# Antibody mutations at the interface with TusA

The target was the sulfurtransferase TusA from Burkholderiales.

Target sequence: MTEVHFDQVVEAQNLLCPLPILKAKKALSTMESGQVLKVLTTDPKAMGDFQAFCAQSKNQLLAQRDSGATTEHYIQRR

Starting antibody Fv, with heavy (HC) and light (LC) chains each numbered sequentially: VH: QVQLVQSGAEVKKPGASVKVSCKASGYTSTDYYMHWVRQAPGQGLEWMGYILINSGDTKYNEKFKGKATMTSDTSASTAYMELSSLRSDDTAVYYCARPLSPEAHAMDYWGQGTTVTVSS VL: DIVMTQSPSTLSASVGDRVTITCKASQSVSMRLAWYQQKPGKAPKLLISDASKLASGVPSRFSGSGSGTEFTLTISSLQPDDFATYFCQQNYMLPYTFGQGTKLEIK

The predicted pose of the binder on its target:
Amino acid sequence: MTEVHFDQVVEAQNLLCPLPILKAKKALSTMESGQVLKVLTTDPKAMGDFQAFCAQSKNQLLAQRDSGATTEHYIQRR
Amino acid sequence: QVQLVQSGAEVKKPGASVKVSCKASGYTSTDYYMHWVRQAPGQGLEWMGYILINSGDTKYNEKFKGKATMTSDTSASTAYMELSSLRSDDTAVYYCARPLSPEAHAMDYWGQGTTVTVSS
Amino acid sequence: DIVMTQSPSTLSASVGDRVTITCKASQSVSMRLAWYQQKPGKAPKLLISDASKLASGVPSRFSGSGSGTEFTLTISSLQPDDFATYFCQQNYMLPYTFGQGTKLEIK
């Protein structure tokens, strides 16, 4: 299994909408352009929420991967 | 005005199952968290889990996995919770509850409660 | 699981008194704390959301404060209708959890 590069991790498991997005926004605000944030979630709404967030904010959604009950979102800061 | 109307009281014997319903004031295209909360006689409140009304996605408190099964019928604007293999310690009032909006977290709307009594 | 601990468990007070109920969380819940009132035979009723936001239709004598791990519910001048059991609830992280309750009784 190929690992996706990331520079920071946000733990957002067991948090419901909109909390995973809010935590990701906070983390991205401290990162340099081009750095990659890995976010871990369990809320089924998170898949679509991060797609919409990245489209609106112009951060690039590089990948979304399921790992058991957890979903991993990889976001490159614009 | 949002209202949650639950099915009536049930008396069951150990080993049976029961299905409690919670009819909302209508479903929308917005997918809401519908929560289930139980209260045993003279006890506090326990969160059992949620169902996303339109998608049917669920999340259970680990304590109730295997005991509770949550489903929904979007066309009927109704959520269901089935309790299986009933025991006397399943005797409680079961509430459905919903936040004001999909982004709200506190439970603004509560059903009137469904009393389930399990006795031999 | 985040444990919510209320104090006191029972509170005796007179009409007109100012009463305060405390709720402590075993870890930070930010401002994701709600207060409910419950009367016998009735569903809980939301009083306060987001630690301090008064729910619609709730009398202004109710107020909430706090963040993180320590929260309070205050009734500024107790009325006969206020004798009930009060629960705090964190809605920050699953599983959501309630305090054990505070029964407010007439002295």

All structures and binding changes came from a model's predictions for each variant, not from measurements.

## Mutant 1

With HC tyrosine 33 to leucine, HC histidine 105 to threonine and LC arginine 32 to tyrosine, computed binding fell far below the starting design's. In CDR-H1, Tyr33 had lain against target Leu16, Cys17 and Lys45, hydrogen-bonding to Asp43 and the Cys17 backbone. HC His105 had also bonded to that backbone and, like LC Arg32, touched target Leu19. The mutant had no reliable pose, so its contacts were unknown.

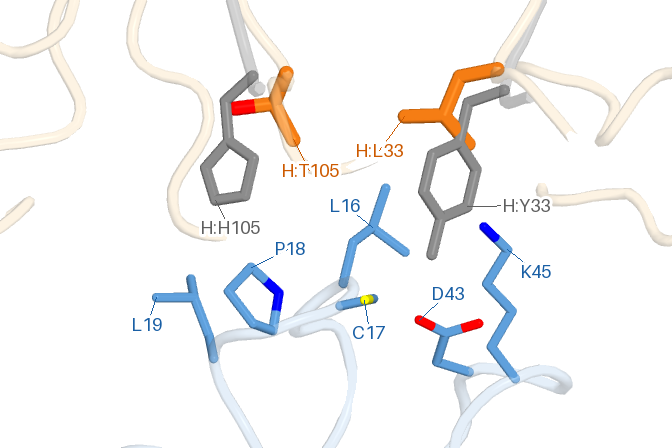
HC tyrosine 33 to leucine and histidine 105 to threonine, overlaid on the starting pose near target Cys17 and Asp43, with old side chains gray, new ones orange and target residues blue. In every panel, a dashed line is a polar contact in that particular model; the description keeps to bonds found in a majority of the models.

## Mutant 2

HC tyrosine 33 to valine and LC tyrosine 92 to lysine sent computed binding sharply down. In CDR-L3, Tyr92 had covered target Leu15 and Leu19. No clear pose emerged, but losing both rings may have left the target's leucines poorly covered.

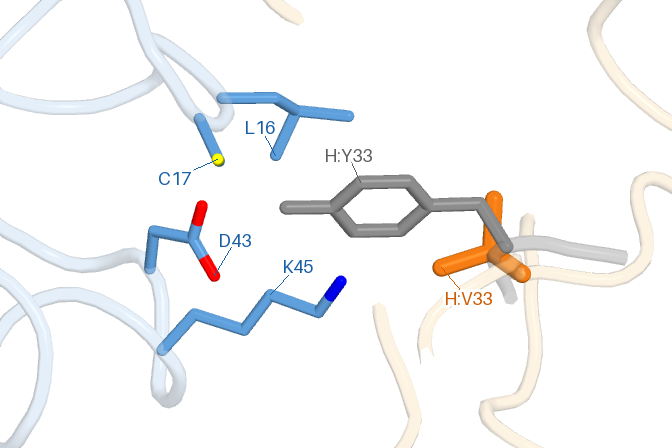
HC tyrosine 33 to valine, overlaid near target Leu16 and Asp43.

## Mutant 3

HC tyrosine 33 to lysine, HC aspartate 57 to tyrosine and LC tyrosine 96 to phenylalanine greatly lowered computed binding. HC Asp57 had rested on target Pro44, while LC Tyr96 had grazed target Leu16. A lysine beside target Lys45 could have been repelled, though the new geometry was uncertain.

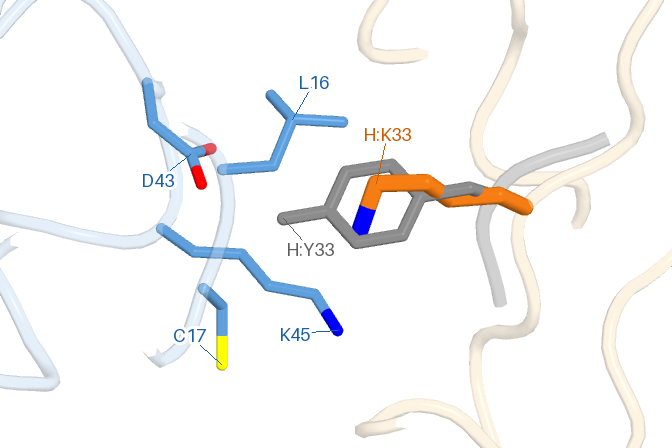
HC tyrosine 33 to lysine, overlaid near target Asp43 and Lys45.

## Mutant 4

After HC glutamate 103 to tyrosine, LC methionine 31 to tyrosine and LC leucine 94 to alanine, computed binding dropped steeply. HC Glu103 had only brushed target Cys17 and Pro18, and LC Met31 had lacked a steady partner. LC Leu94 had nestled against target Asn14 and Leu16, so alanine was perhaps too small, although no dependable pose confirmed this.

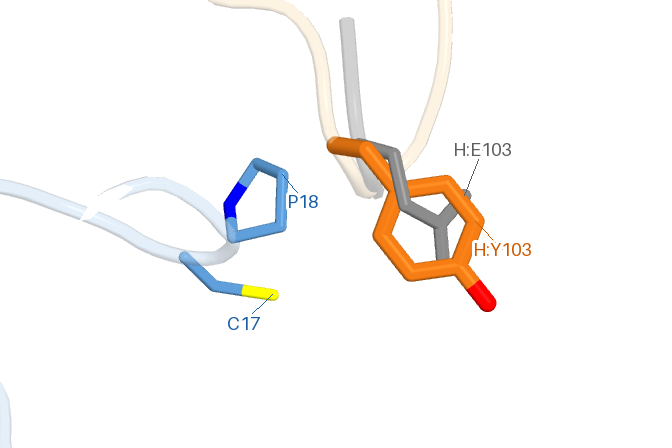
HC glutamate 103 to tyrosine, overlaid near target Cys17 and Pro18.

## Mutant 5

LC tyrosine 92 to isoleucine, methionine 93 to leucine and leucine 94 to glycine left computed binding about level. The pose, however, changed. These CDR-L3 positions left target Asn14, Leu15, Leu16 and Leu19: LC Ile92 met target Arg65, LC Leu93 met target Met47, Gln64 and Arg65, and the LC backbone hydrogen-bonded to target Asp66. The tie therefore said little about tolerance at the original site. The starting design remained the running best.

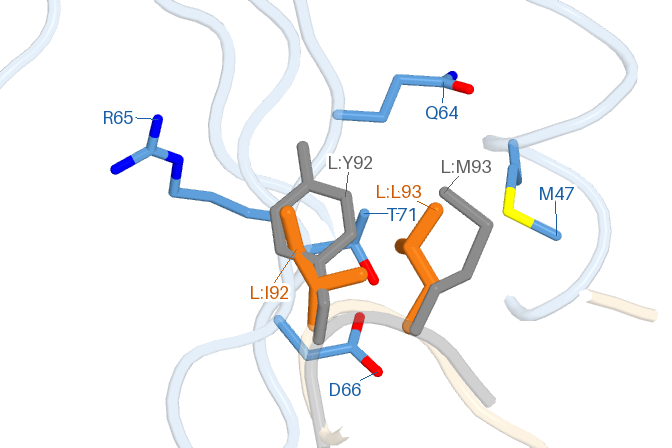
LC methionine 93 to leucine and tyrosine 92 to isoleucine near target Met47 and Arg65, with the old binder overlaid on the new pose.

## Mutant 6

Pairing HC lysine 59 to glutamine with LC tyrosine 92 to serine drove computed binding far down. HC Lys59 had merely skimmed target Asn14 and Thr42, making the lost ring over target Leu15 and Leu19 the likelier cause. The antibody could not be placed reliably.

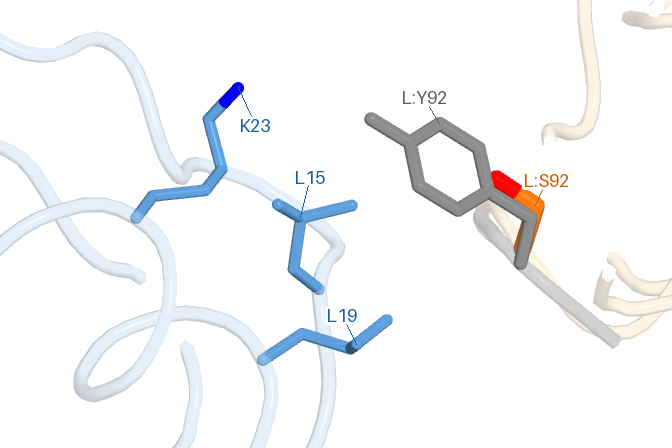
LC tyrosine 92 to serine, overlaid near target Leu15 and Leu19.

## Mutant 7

HC tyrosine 33 to valine and histidine 35 to phenylalanine, both in CDR-H1, cut computed binding heavily. Valine could not supply tyrosine's side-chain hydrogen bonds, and phenylalanine might have crowded target Leu16, which HC His35 had lightly touched. No trustworthy pose tested either idea.

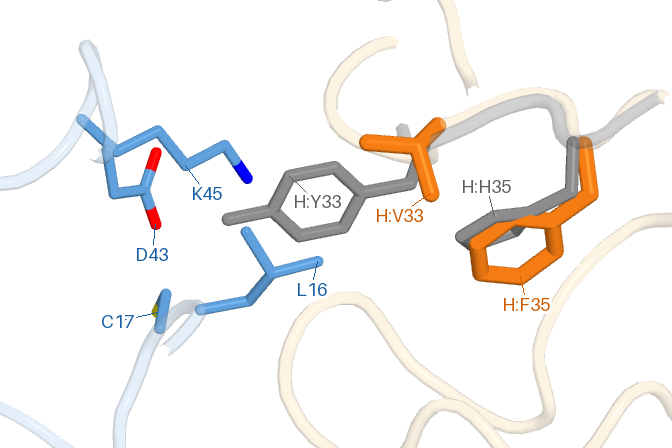
HC tyrosine 33 to valine and histidine 35 to phenylalanine, overlaid near target Leu16 and Cys17.

## Mutant 8

CDR-H2 received HC tyrosine 50 to phenylalanine, aspartate 57 to asparagine and lysine 59 to arginine. Computed binding went down. HC Tyr50 had leaned on target Leu16, and HC Asp57 on target Pro44. With the pose unresolved, contacts did not explain the cost of these conservative mutations.

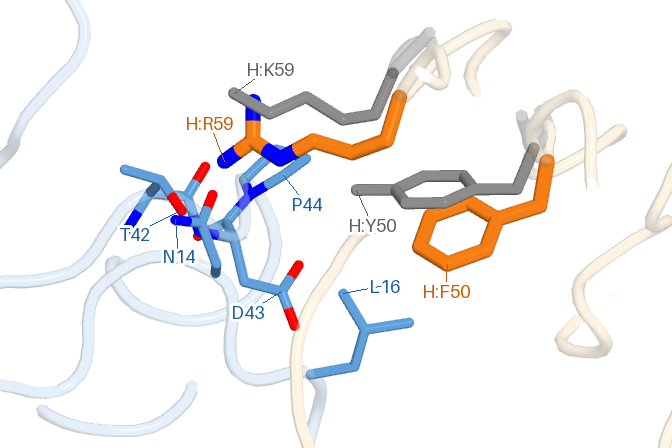
HC lysine 59 to arginine and tyrosine 50 to phenylalanine, overlaid near target Leu16 and Thr42.

## Mutant 9

HC tyrosine 50 to asparagine, LC tyrosine 92 to leucine and LC leucine 94 to lysine brought a large fall in computed binding. HC Tyr50 and LC Leu94 had both contacted target Leu16, and polar or charged replacements probably suited that greasy side chain poorly. The new arrangement was unclear.

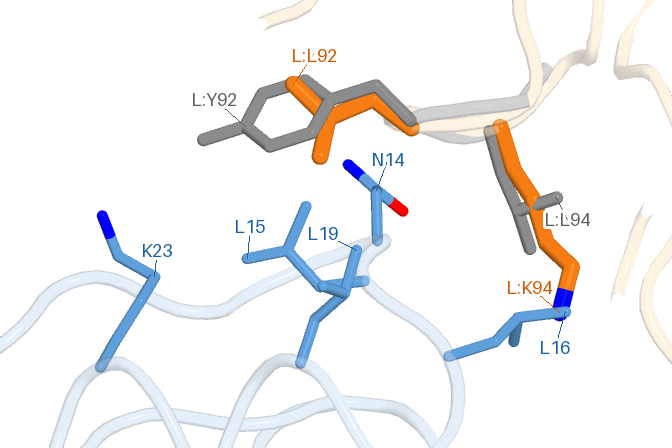
LC leucine 94 to lysine and tyrosine 92 to leucine, overlaid near target Leu16 and Leu19.

## Mutant 10

With HC leucine 52 to isoleucine and aspartate 57 to leucine, computed binding plunged. Both original CDR-H2 residues had touched target Pro44, and HC Leu52 also reached target Lys45. Shape may have mattered more than hydrophobicity here, though no credible pose showed how.

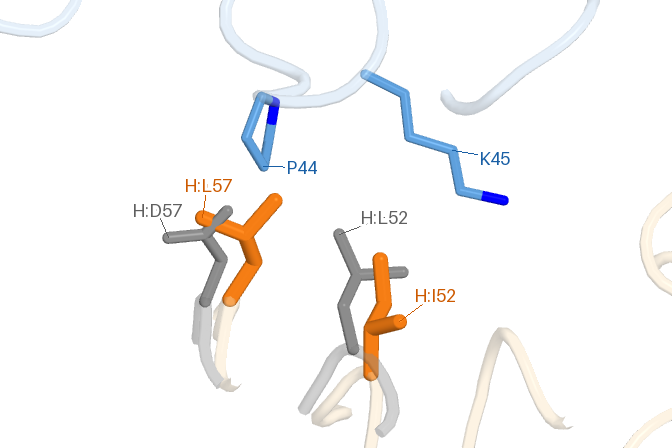
HC leucine 52 to isoleucine and aspartate 57 to leucine, overlaid near target Pro44 and Lys45.

## Mutant 11

HC aspartate 31 to tryptophan and tyrosine 33 to glutamate lowered computed binding. The backbone of HC Asp31 had hydrogen-bonded to target Lys45. The new contacts were undetermined, but replacing a ring with an acid near target Asp43 plausibly traded packing for repulsion.

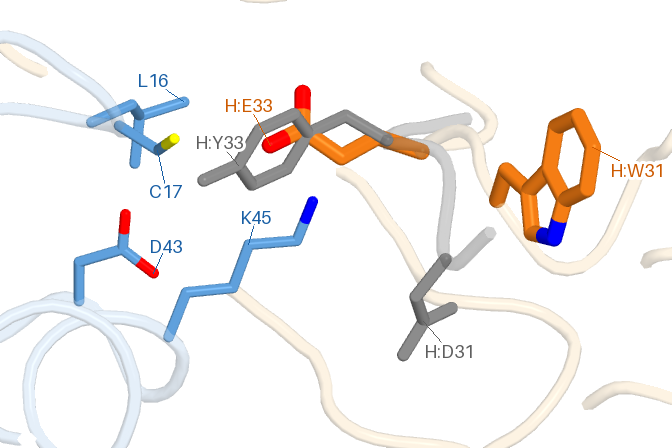
HC aspartate 31 to tryptophan and tyrosine 33 to glutamate, overlaid near target Asp43 and Lys45.

## Mutant 12

HC tyrosine 33 to tryptophan came with HC aspartate 57 to arginine and LC leucine 94 to glycine, and computed binding went far down. Tryptophan lacked tyrosine's hydroxyl, while glycine offered target Leu16 no side chain. Without a settled pose, no single cause stood out.

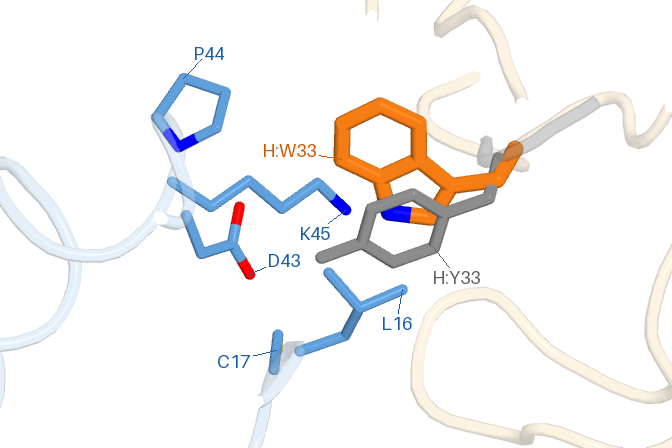
HC tyrosine 33 to tryptophan, overlaid near target Leu16 and Asp43.

## Mutant 13

Following HC tyrosine 50 to arginine, HC lysine 59 to isoleucine and LC leucine 94 to isoleucine, computed binding fell sharply. Arginine may have brought unwelcome charge to where HC Tyr50 had met target Leu16, but the placement was too uncertain to tell. The starting design was still the running best.

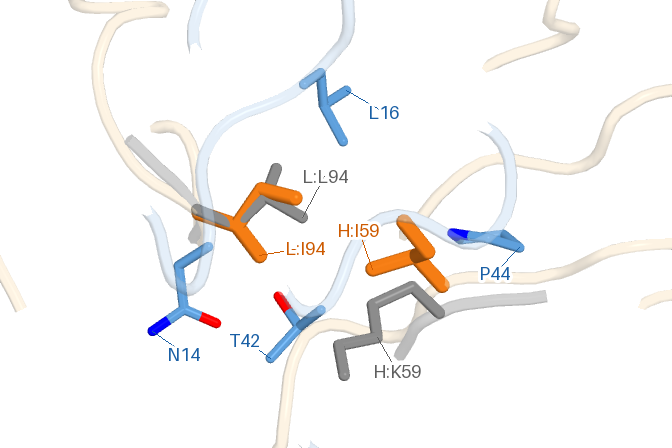
LC leucine 94 to isoleucine and HC lysine 59 to isoleucine, overlaid near target Asn14, Leu16 and Thr42.

## Mutant 14

With LC serine 30 to glutamate and tyrosine 96 to phenylalanine, computed binding went far up. In CDR-L1, Ser30 had made no lasting contact, whereas Glu30 formed a salt bridge with Lys23 on a target helix. LC Tyr92 also gained packing and a hydrogen bond with that lysine.

In CDR-L3, Phe96 settled against target Leu16, which tyrosine had only grazed, perhaps because shedding the hydroxyl suited a nonpolar neighbor. HC Tyr33 lost its bond to the target Cys17 backbone. Either mutation could have driven the gain, and both were carried forward in the new running best.

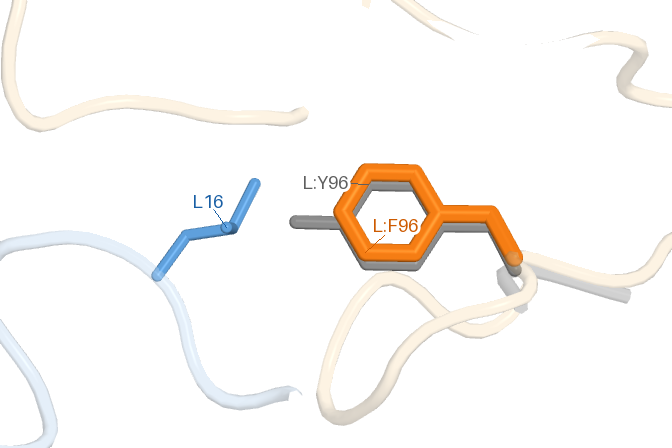
LC tyrosine 96 to phenylalanine beside target Leu16.

## Mutant 15

HC tyrosine 33 to phenylalanine and LC phenylalanine 96 to tryptophan took computed binding far below the running best. Both new rings still touched target Leu16, but HC Phe33 lacked the hydrogen bond to target Asp43 and the contact with target Lys45. This suggested that the hydroxyl mattered, though tryptophan's bulk may have contributed.

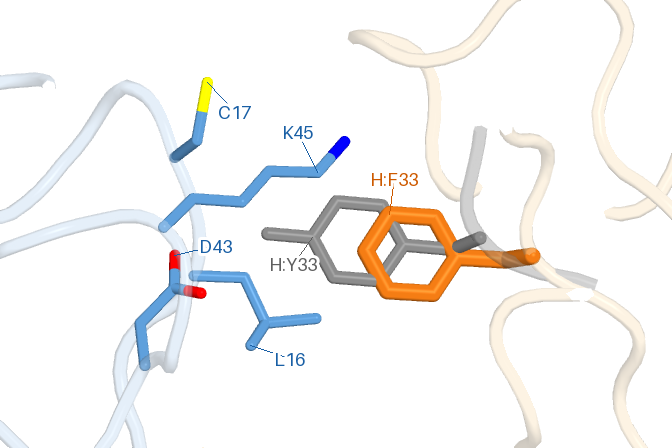
HC tyrosine 33 to phenylalanine near target Leu16, Asp43 and Lys45.

## Mutant 16

HC lysine 59 to glutamine, LC arginine 32 to serine and LC tyrosine 92 to serine reduced computed binding. HC Gln59 touched target Thr42, as lysine did in the running best. However, LC Ser32 lost target Leu19, and LC Ser92 lost target Lys23 while scarcely reaching target Leu15 and Leu19. The LC Glu30 salt bridge also vanished, and HC contacts shifted. The serines were probably too short to cover the helix.

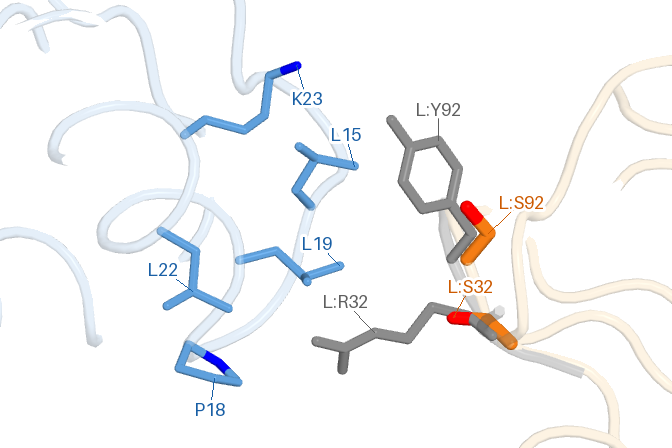
LC tyrosine 92 to serine and arginine 32 to serine near target Leu15, Leu19 and Lys23.

## Mutant 17

After LC glutamate 30 to aspartate and leucine 94 to valine, computed binding went down. LC Val94 kept leucine's contacts with target Asn14 and Leu16. LC Asp30, however, made no salt bridge to target Lys23, and LC Tyr92 stopped packing against that lysine. The shorter acid apparently lacked the reach.

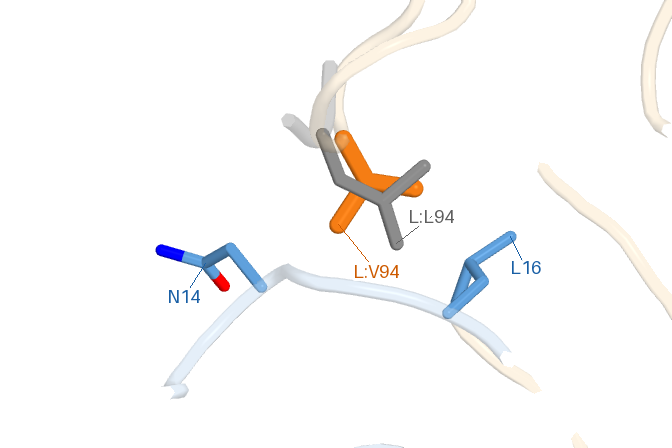
LC leucine 94 to valine beside target Asn14 and Leu16.

## Mutant 18

HC glutamate 103 to tyrosine, HC histidine 105 to glutamine and LC leucine 94 to isoleucine raised computed binding. Each kept its partners from the running best. In CDR-H3, Tyr103 lay against target Cys17 and Pro18, while Gln105 touched target Leu16 and bonded to the Cys17 backbone. LC Ile94 held target Asn14 and Leu16.

HC Tyr33 regained its hydrogen bond and packing with target Cys17 and added packing against target Asp43, suggesting a closer overall fit. HC Tyr103 and LC Ile94 had each appeared in losing combinations, so a group's result need not describe each member. All three mutations were kept.

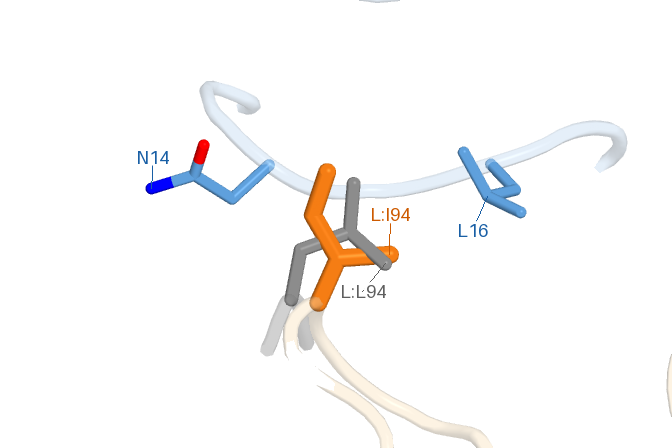
LC leucine 94 to isoleucine beside target Asn14 and Leu16.

## What the predictions favor

Mutant 18, which included the mutations of mutant 14, was the best overall. Its computed binding was far above the start's, and its interface was predicted with moderate confidence.

Final sequence: VH: QVQLVQSGAEVKKPGASVKVSCKASGYTSTDYYMHWVRQAPGQGLEWMGYILINSGDTKYNEKFKGKATMTSDTSASTAYMELSSLRSDDTAVYYCARPLSPYAQAMDYWGQGTTVTVSS VL: DIVMTQSPSTLSASVGDRVTITCKASQSVEMRLAWYQQKPGKAPKLLISDASKLASGVPSRFSGSGSGTEFTLTISSLQPDDFATYFCQQNYMIPFTFGQGTKLEIK

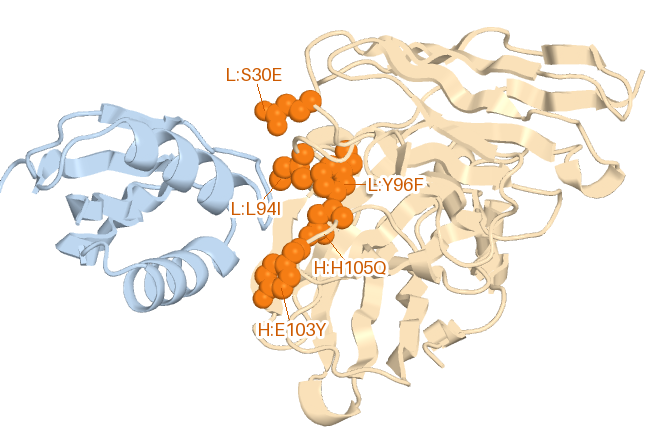
The whole final complex, with the target pale blue, the binder pale orange and side chains that differ from the start as orange spheres.

The predictions favored nonpolar packing around target Leu16, supplied by HC Tyr33, HC Tyr50, LC Ile94 and LC Phe96. Hydrogen bonds accompanied it, from HC Tyr33 to target Asp43, from HC Tyr33 and Gln105 to the target Cys17 backbone, and between the backbones of LC Ile94 and target Asn14. Nearby, HC Tyr103 laid a ring against target Pro18, and HC Leu52 and Asp57 met target Pro44. At the helix, the preference was for an acid long enough to reach target Lys23, LC Glu30, with the large LC Arg32 and Tyr92 covering target Leu19.

Because mutations always came in groups, these preferences were inferences. The predictions argued against replacing HC Tyr33, even with another aromatic, shortening LC Glu30 or Tyr92, putting charge beside target Leu16, or reshaping the CDR-H2 contact with target Pro44.